Client: The target is the uncharacterized 11.3 kDa protein in the lys 3' region of Haemophilus phage HP1: MEKTQAQSLLEKLTGNLKDSVTLNVAGVDFTFIRDNAAYDQMLNDIESNNKVTPIKDYLLAIVAREQKEALLEIIHVPTLAAQLAAKVNEVFVPEIQITVKN

The starting design is a 94-residue minibinder: SEQERKNREIQAAIRGLLAGISDAYEVEGYPERDRDDGQDLYIFKLTSDTATASEIKRAAEAVVAAMEARNYDATAIPLARNSFLIIVTEKDNN

In silico complex, binder last:
């Protein structure tokens, strides 16, 4: 019940960050769940060689389990993976200001 | 090839646009064919060591708008605070 300074900061950061995002794709809702490990894996894979396949793999890894088969059916529609990732990352990639002090 | 030529044309347009904003941005790209749907993709990584998160986001949005004005489809994907992936595709021509 007692809050520390660190707990207060964490609440500021997480209070501005959502744990999930739901996107409507042509009338069908898909929910994506924040997974920082999956996000880090996508970044590593993109920096290594391929650009588009890691994006598709990331979305499939973080979509709600019951929706994975449905996402697989549509993830290859031209440009769709890129469009979904853009919307998901607008929510999951925070714009936290970080500056160097002295 | 025509794919490589088009990649160079798009890259030059993106670099020119960004130079008009500032010299803070680096852009490198290459064409890719999507193995799953066979679509030609022109993929560009936009980075900056000095731009703020808001500045590079606005730059990425400007790139997308410029590509759409050139009759391409374009999507900017945040990868990190100062990094975007920009994917440009030709509109349906089949």
């Amino acid at each position: 019940m007692e809050k520390t300074q660190a707990q207060s900061l964490l609440e500021k950061l997480t209070g501005n960050l959502k744990d999930s995002v739901t996107l409507n794709v042509a009338g069908v809702d898909f929910t994506f769940i924040r997974d920082n490990a999956a996000y880090d894996q996508m970044l590593n894979d993109i920096e290594s060689n391929n650009k588009v396949t890691p994006i598709k793999d990331y979305l499939l890894a973080i979509v709600a389990r019951e929706q994975k088969e449905a996402l697989l059916e549509i993830i290859h529609v031209p440009t769709l993976a890129a469009q979904l990732a853009a919307k998901v990352n607008e929510v999951f990639v925070p714009e936290i200001q970080i500056t160097v002090k002295n | 090839s025509e794919q490589e030529r088009k990649n160079r044309e798009i890259q030059a347009a993106i670099r020119g646009l960004l130079a008009g904003i500032s010299d803070a941005y680096e852009v490198e790209g290459y064409p890719e064919r999507d193995r799953d749907d066979g679509q030609d993709l022109y993929i560009f990584k936009l980075t900056s060591d000095t731009a703020t998160a808001s500045e590079i986001k606005r730059a990425a949005e400007a790139v997308v708008a410029a590509m759409e004005a050139r009759n391409y489809d374009a999507t900017a994907i945040p990868l990190a605070r100062n990094s975007f992936l920009i994917i440009v595709t030709e509109k349906d021509n089949n």

How does it sit?

Consultant: All structures and binding effects here are computed from a model's view of the interface, not measured. The binder lays its strands against the target. Its Asp34 and Asp36 form salt bridges with target Lys56, while its Glu32, Leu41, Ile43 and Leu85 cover target Lys51 and Val52. Binder Ile77 rests on a target helix at Ala82, Ala85 and Ala86, and the binder backbone at Pro78 and Leu79 hydrogen-bonds to target Asn89 and Tyr39, respectively.

Client: Does Arg81Leu in the binder favour or disfavour binding?

Consultant: It is predicted to do neither. The loop arginine only grazes target Ile96, and leucine stays just as loosely against target Pro94, Ile96 and Ile98, probably burying little surface. The start remains the parent sequence, the best design so far.

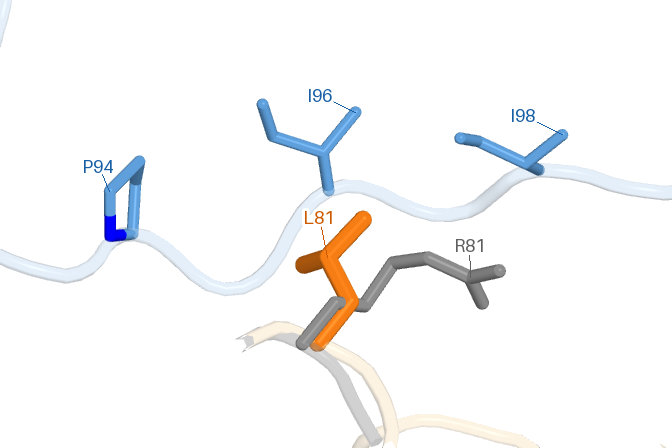
Arg81Leu, with the old side chain gray, the new one orange, and target Pro94, Ile96 and Ile98 blue. In every panel, a dashed line is a polar contact in that particular model; the description keeps to bonds found in a majority of the models.

Client: Does Pro78Arg hurt or help?

Consultant: It helps, in the prediction. The backbone hydrogen bond to target Asn89 survives, while the longer side chain trades packing there for target Val93 and Glu95. It also forms a salt bridge with that glutamate, so reach and complementary charge plausibly explain the gain. This mutant becomes the parent sequence.

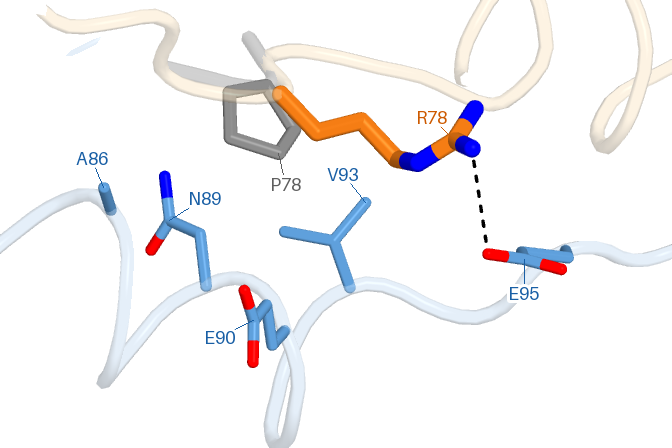
Pro78Arg with target Asn89, Val93 and Glu95.

Client: Is complex formation favoured or disfavoured by Ile43Trp with Leu79Val?

Consultant: Disfavoured, as modelled. Tryptophan extends its strand's contact from target Lys51 to Val52 and Ile55, while valine loses leucine's packing against target Leu43. Either added bulk or lost reach could be responsible, and neither edit is kept.

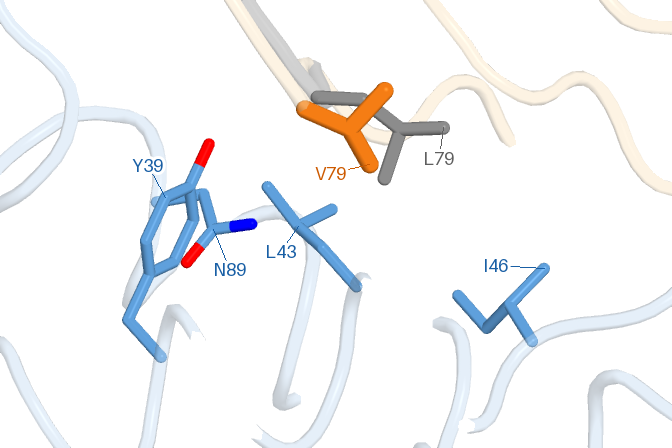
Leu79Val with target Tyr39, Leu43 and Ile46.

Client: What does Ile87Val do to affinity?

Consultant: No discernible effect is predicted. On the fourth strand, isoleucine skims target Val52, Ile55 and Ala82, whereas valine settles against that alanine. The closer contact brings no evident advantage, so the parent sequence stays.

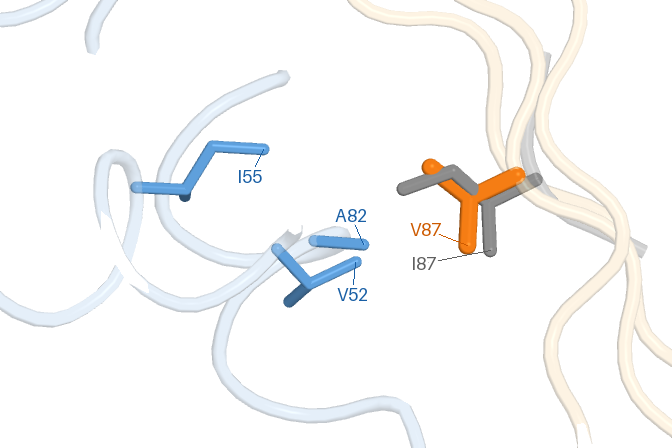
Ile87Val with target Val52, Ile55 and Ala82.

Client: What affinity change is expected for Arg35Gln with Asp36Thr?

Consultant: None to speak of is expected. In this binder loop, glutamine gives up arginine's faint touch on target Thr53. Threonine still lies against target His76 but loses the hydrogen bond to it and the salt bridge to target Lys56. Those bonds seem dispensable in this mutant, which is not carried forward.

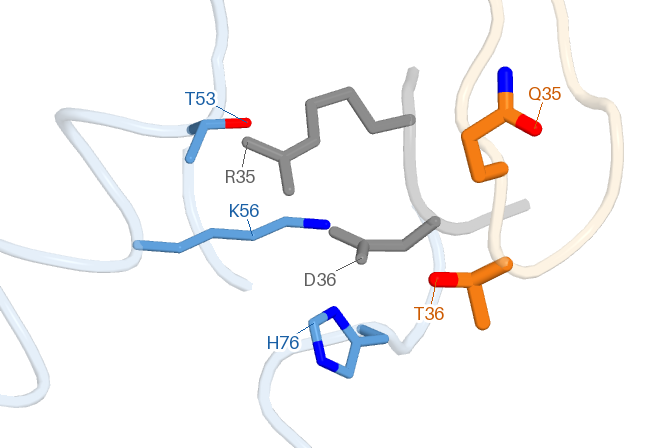
Arg35Gln and Asp36Thr with target Thr53, Lys56 and His76.

Client: Would Leu85Ile be a gain or a loss?

Consultant: Neither, by the prediction. Leucine leans on target Lys51 from the fourth strand, while isoleucine, branched nearer the backbone, only brushes target Ile46. New contacts from binder Tyr30 may compensate. Leucine stays.

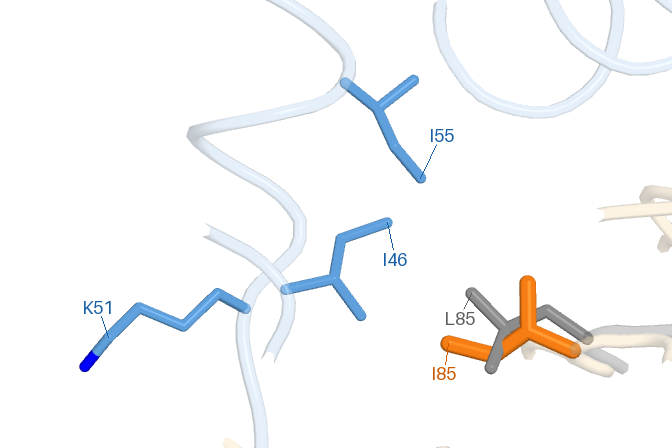
Leu85Ile with target Ile46, Lys51 and Ile55.

Client: Does Leu85Gln with Thr89Ile favour or disfavour binding?

Consultant: It is predicted to disfavour binding. Glutamine swaps packing against target Lys51 for a hydrogen bond to target Asn50, and isoleucine firms up a marginal contact with target Thr79. Burying a polar amide may be costly, but the effects cannot be separated. Both edits are dropped.

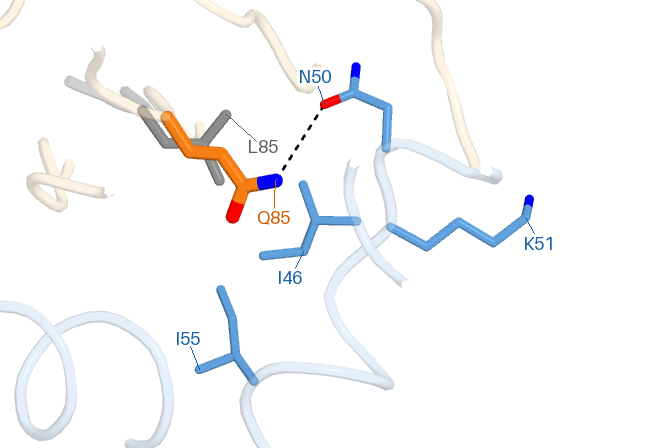
Leu85Gln with target Ile46, Asn50 and Lys51.

Client: Does Asp34Gln hurt or help?

Consultant: Neither, as computed. This first-strand position loses its salt bridge to target Lys56, and glutamine instead lies against target Asn50 and hydrogen-bonds to it. One polar contact apparently substitutes for another, and the parent sequence is unchanged.

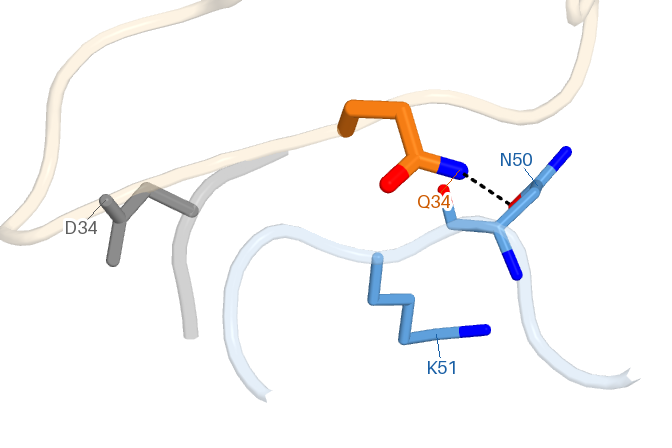
Asp34Gln with target Asn50 and Lys51, the old binder laid onto the new pose.

Client: Is complex formation favoured or disfavoured by Leu79Val alone?

Consultant: Slightly disfavoured, in the model. Valine keeps both the backbone bond to target Tyr39 and the contact with target Leu43, so its own contacts don't explain the dip. The milder result suggests that tryptophan added to the earlier pair's cost. Leucine is retained.

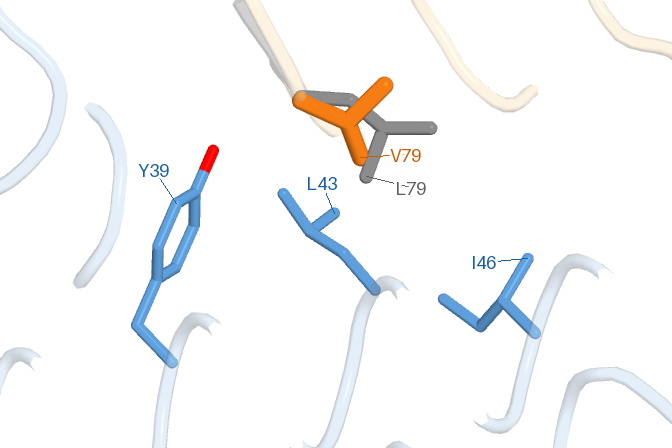
Leu79Val with target Tyr39, Leu43 and Ile46.

Client: How does Tyr30Gln with Leu85Val affect affinity?

Consultant: Predicted affinity is about the same. Tyrosine hydrogen-bonds to target Ser48 and Lys51 and covers target Asn49, whereas glutamine hardly reaches that loop. Valine preserves leucine's contact with target Lys51. The ring seems expendable here, perhaps offset by contacts gained elsewhere, but neither edit is adopted.

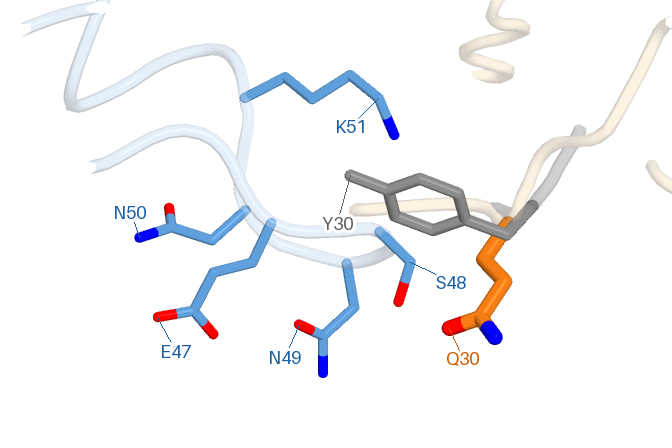
Tyr30Gln with target Ser48, Asn49 and Lys51.

Client: What affinity change is expected for Asp37Asn?

Consultant: A large predicted increase. Aspartate sits at the fringe of target His76 and Pro78, while asparagine hydrogen-bonds to that histidine's backbone, and binder Gln39 now meets the proline. Shedding the charge while staying small and polar probably suits this target loop, since a carboxylate is costly to take out of water. This mutant becomes the parent sequence.

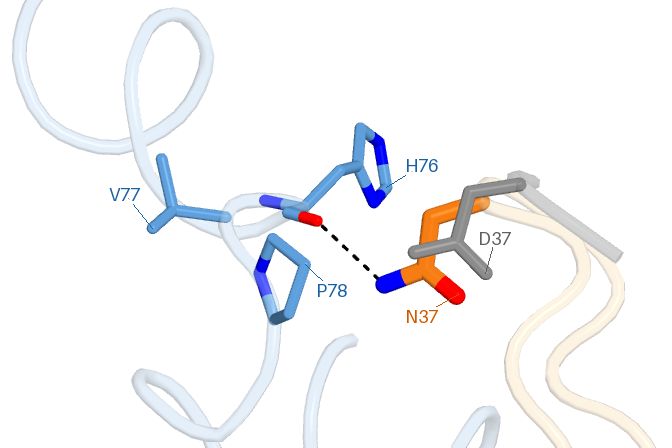
Asp37Asn with target His76, Val77 and Pro78.

Client: Would Arg35Leu be a gain or a loss?

Consultant: Neither is predicted. In the current parent sequence, arginine rests on target Asn50, while leucine finds no lasting partner. That contact appears to matter little, and the edit is set aside.

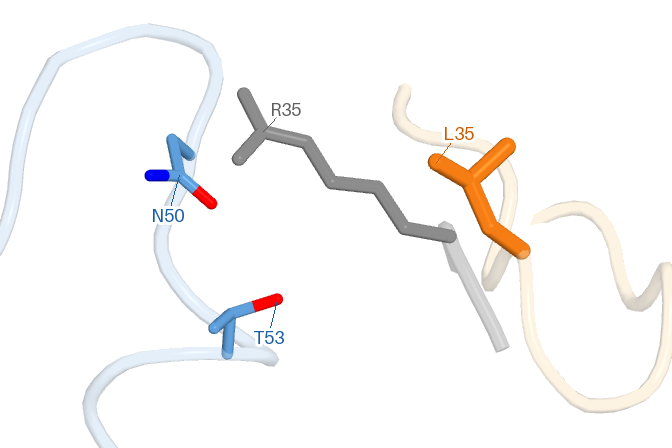
Arg35Leu with target Asn50 and Thr53.

Client: Does Ala80Gly favour or disfavour binding?

Consultant: It does neither in the model. Both residues lie just within reach of target Tyr39 and Val93, so alanine's methyl group probably contributes little from this spot on the third strand. The parent sequence stands.

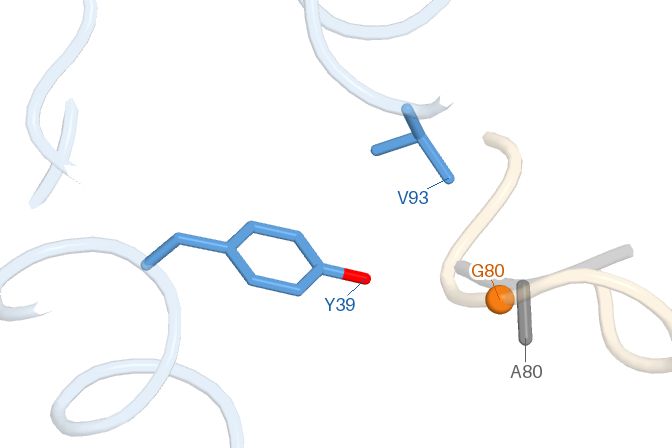
Ala80Gly with target Tyr39 and Val93.

Client: Does Glu32Gln hurt or help?

Consultant: Neither, as predicted. From the first strand, glutamate hydrogen-bonds to the target backbone at Asn50, Lys51 and Val52, and glutamine does so at Asn49, Lys51 and Val52. Hydrogen bonding seems to serve here with or without a charge. Glutamate stays.

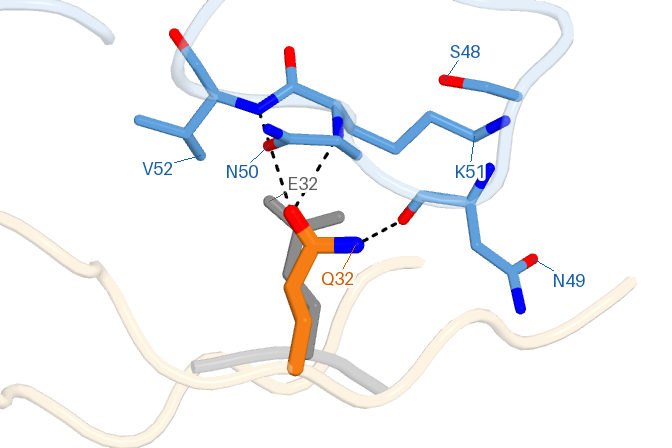
Glu32Gln with target Asn49, Asn50, Lys51 and Val52.

Client: Is complex formation favoured or disfavoured by Asn37Leu?

Consultant: Strongly disfavoured, by the prediction. Leucine presses against target His76 and Pro78 but loses the hydrogen bond to the histidine's backbone. A wholly nonpolar side chain may shield that backbone from water while offering no polar partner. The mutant is discarded.

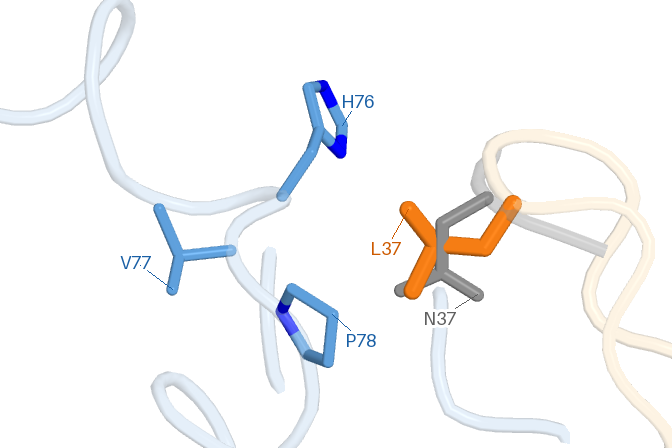
Asn37Leu with target His76, Val77 and Pro78.

Client: What does Asp34Tyr do to affinity?

Consultant: Predicted affinity decreases sharply. The salt bridge to target Lys56 gives way to packing against target Lys51, and binder Glu32 loses its hold on target Asn50. Glutamine lost the same bridge harmlessly in an earlier parent sequence, so the ring's bulk is the likelier cause. Aspartate stays.

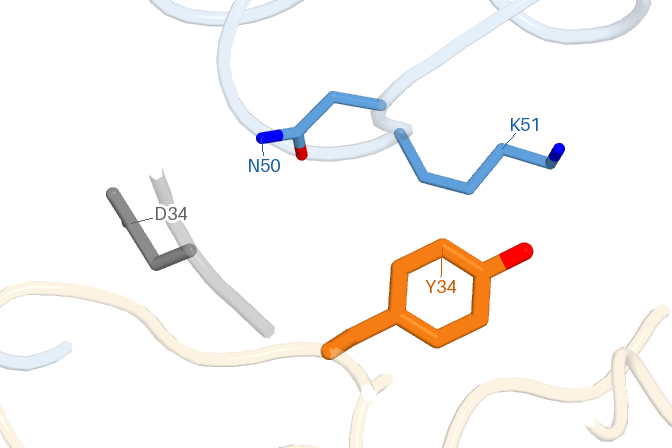
Asp34Tyr with target Asn50 and Lys51, the old binder laid onto the new pose.

Client: What affinity change is expected for Arg81Ser with Ile87Val?

Consultant: An increase is expected. Serine keeps arginine's contact with target Ile96, adds a hydrogen bond to its backbone and also meets target Glu95. Valine again closes onto target Ala82. Its earlier neutrality hints that the small, polar serine matters, but the parent sequence differed then, so credit stays with the pair. Both edits are carried forward.

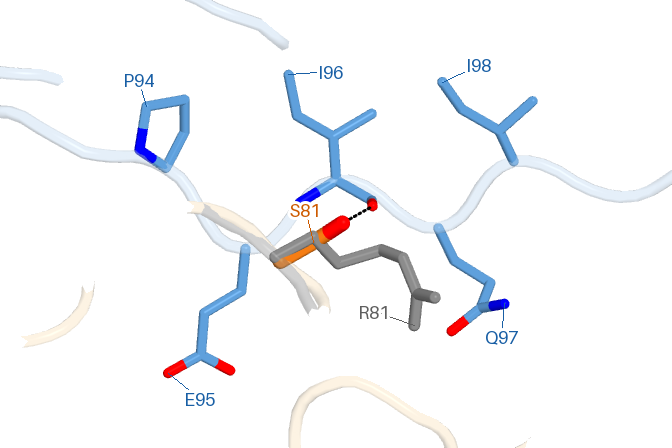
Arg81Ser with target Glu95, Ile96 and Gln97.

Client: Would Asn37Thr be a gain or a loss?

Consultant: Neither one, as modelled. Threonine nestles against target His76 without asparagine's hydrogen bond to the backbone. That bond therefore seems less important than being small, neutral and polar, though new contacts between binder Asp49 and target Val100 may compensate. Asparagine is retained.

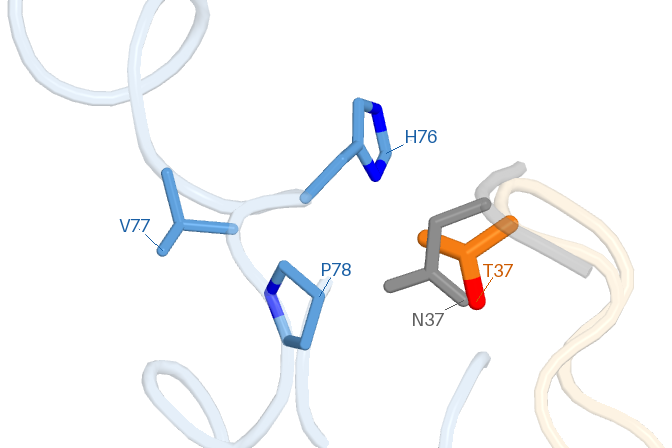
Asn37Thr with target His76, Val77 and Pro78.

Client: Which design comes out best overall?

Consultant: The one carrying Asp37Asn, Pro78Arg, Arg81Ser and Ile87Val. It is predicted to bind far better than the start, with a confidently modelled interface: SEQERKNREIQAAIRGLLAGISDAYEVEGYPERDRDNGQDLYIFKLTSDTATASEIKRAAEAVVAAMEARNYDATAIRLASNSFLIVVTEKDNN

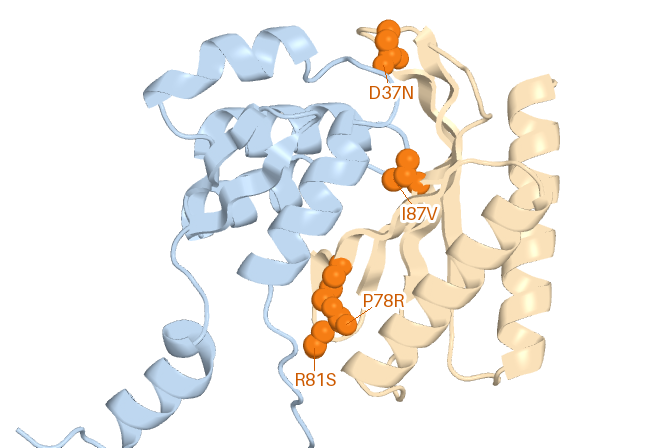
The final complex, with the target pale blue, the binder pale orange and side chains that differ from the start as orange spheres.

Client: What does this target want from a binder?

Consultant: The predictions favour a sheet with a nonpolar centre and polar edges. Binder Leu41, Ile43 and Leu85 cover target Lys51 and Val52, while binder Thr75, Ile77 and Val87 meet the target helix around Ala82. The binder backbone at 78 and 79 bonds to target Asn89 and Tyr39.

At the edges, they favour a small, uncharged polar residue at binder position 37, facing target His76, and arginine at binder position 78, reaching target Glu95. Binder Ser81, beside target Ile96, is favoured together with Val87. Binder positions 32 and 34 suit hydrogen-bonding side chains, either acid or amide.

In the binder, the predictions argue against aspartate or leucine at 37, tyrosine at 34 and, mildly, valine at 79, as well as the pairs Ile43Trp with Leu79Val and Leu85Gln with Thr89Ile. Extra packing alone is no reliable route to better predicted binding, particularly where it replaces a polar contact.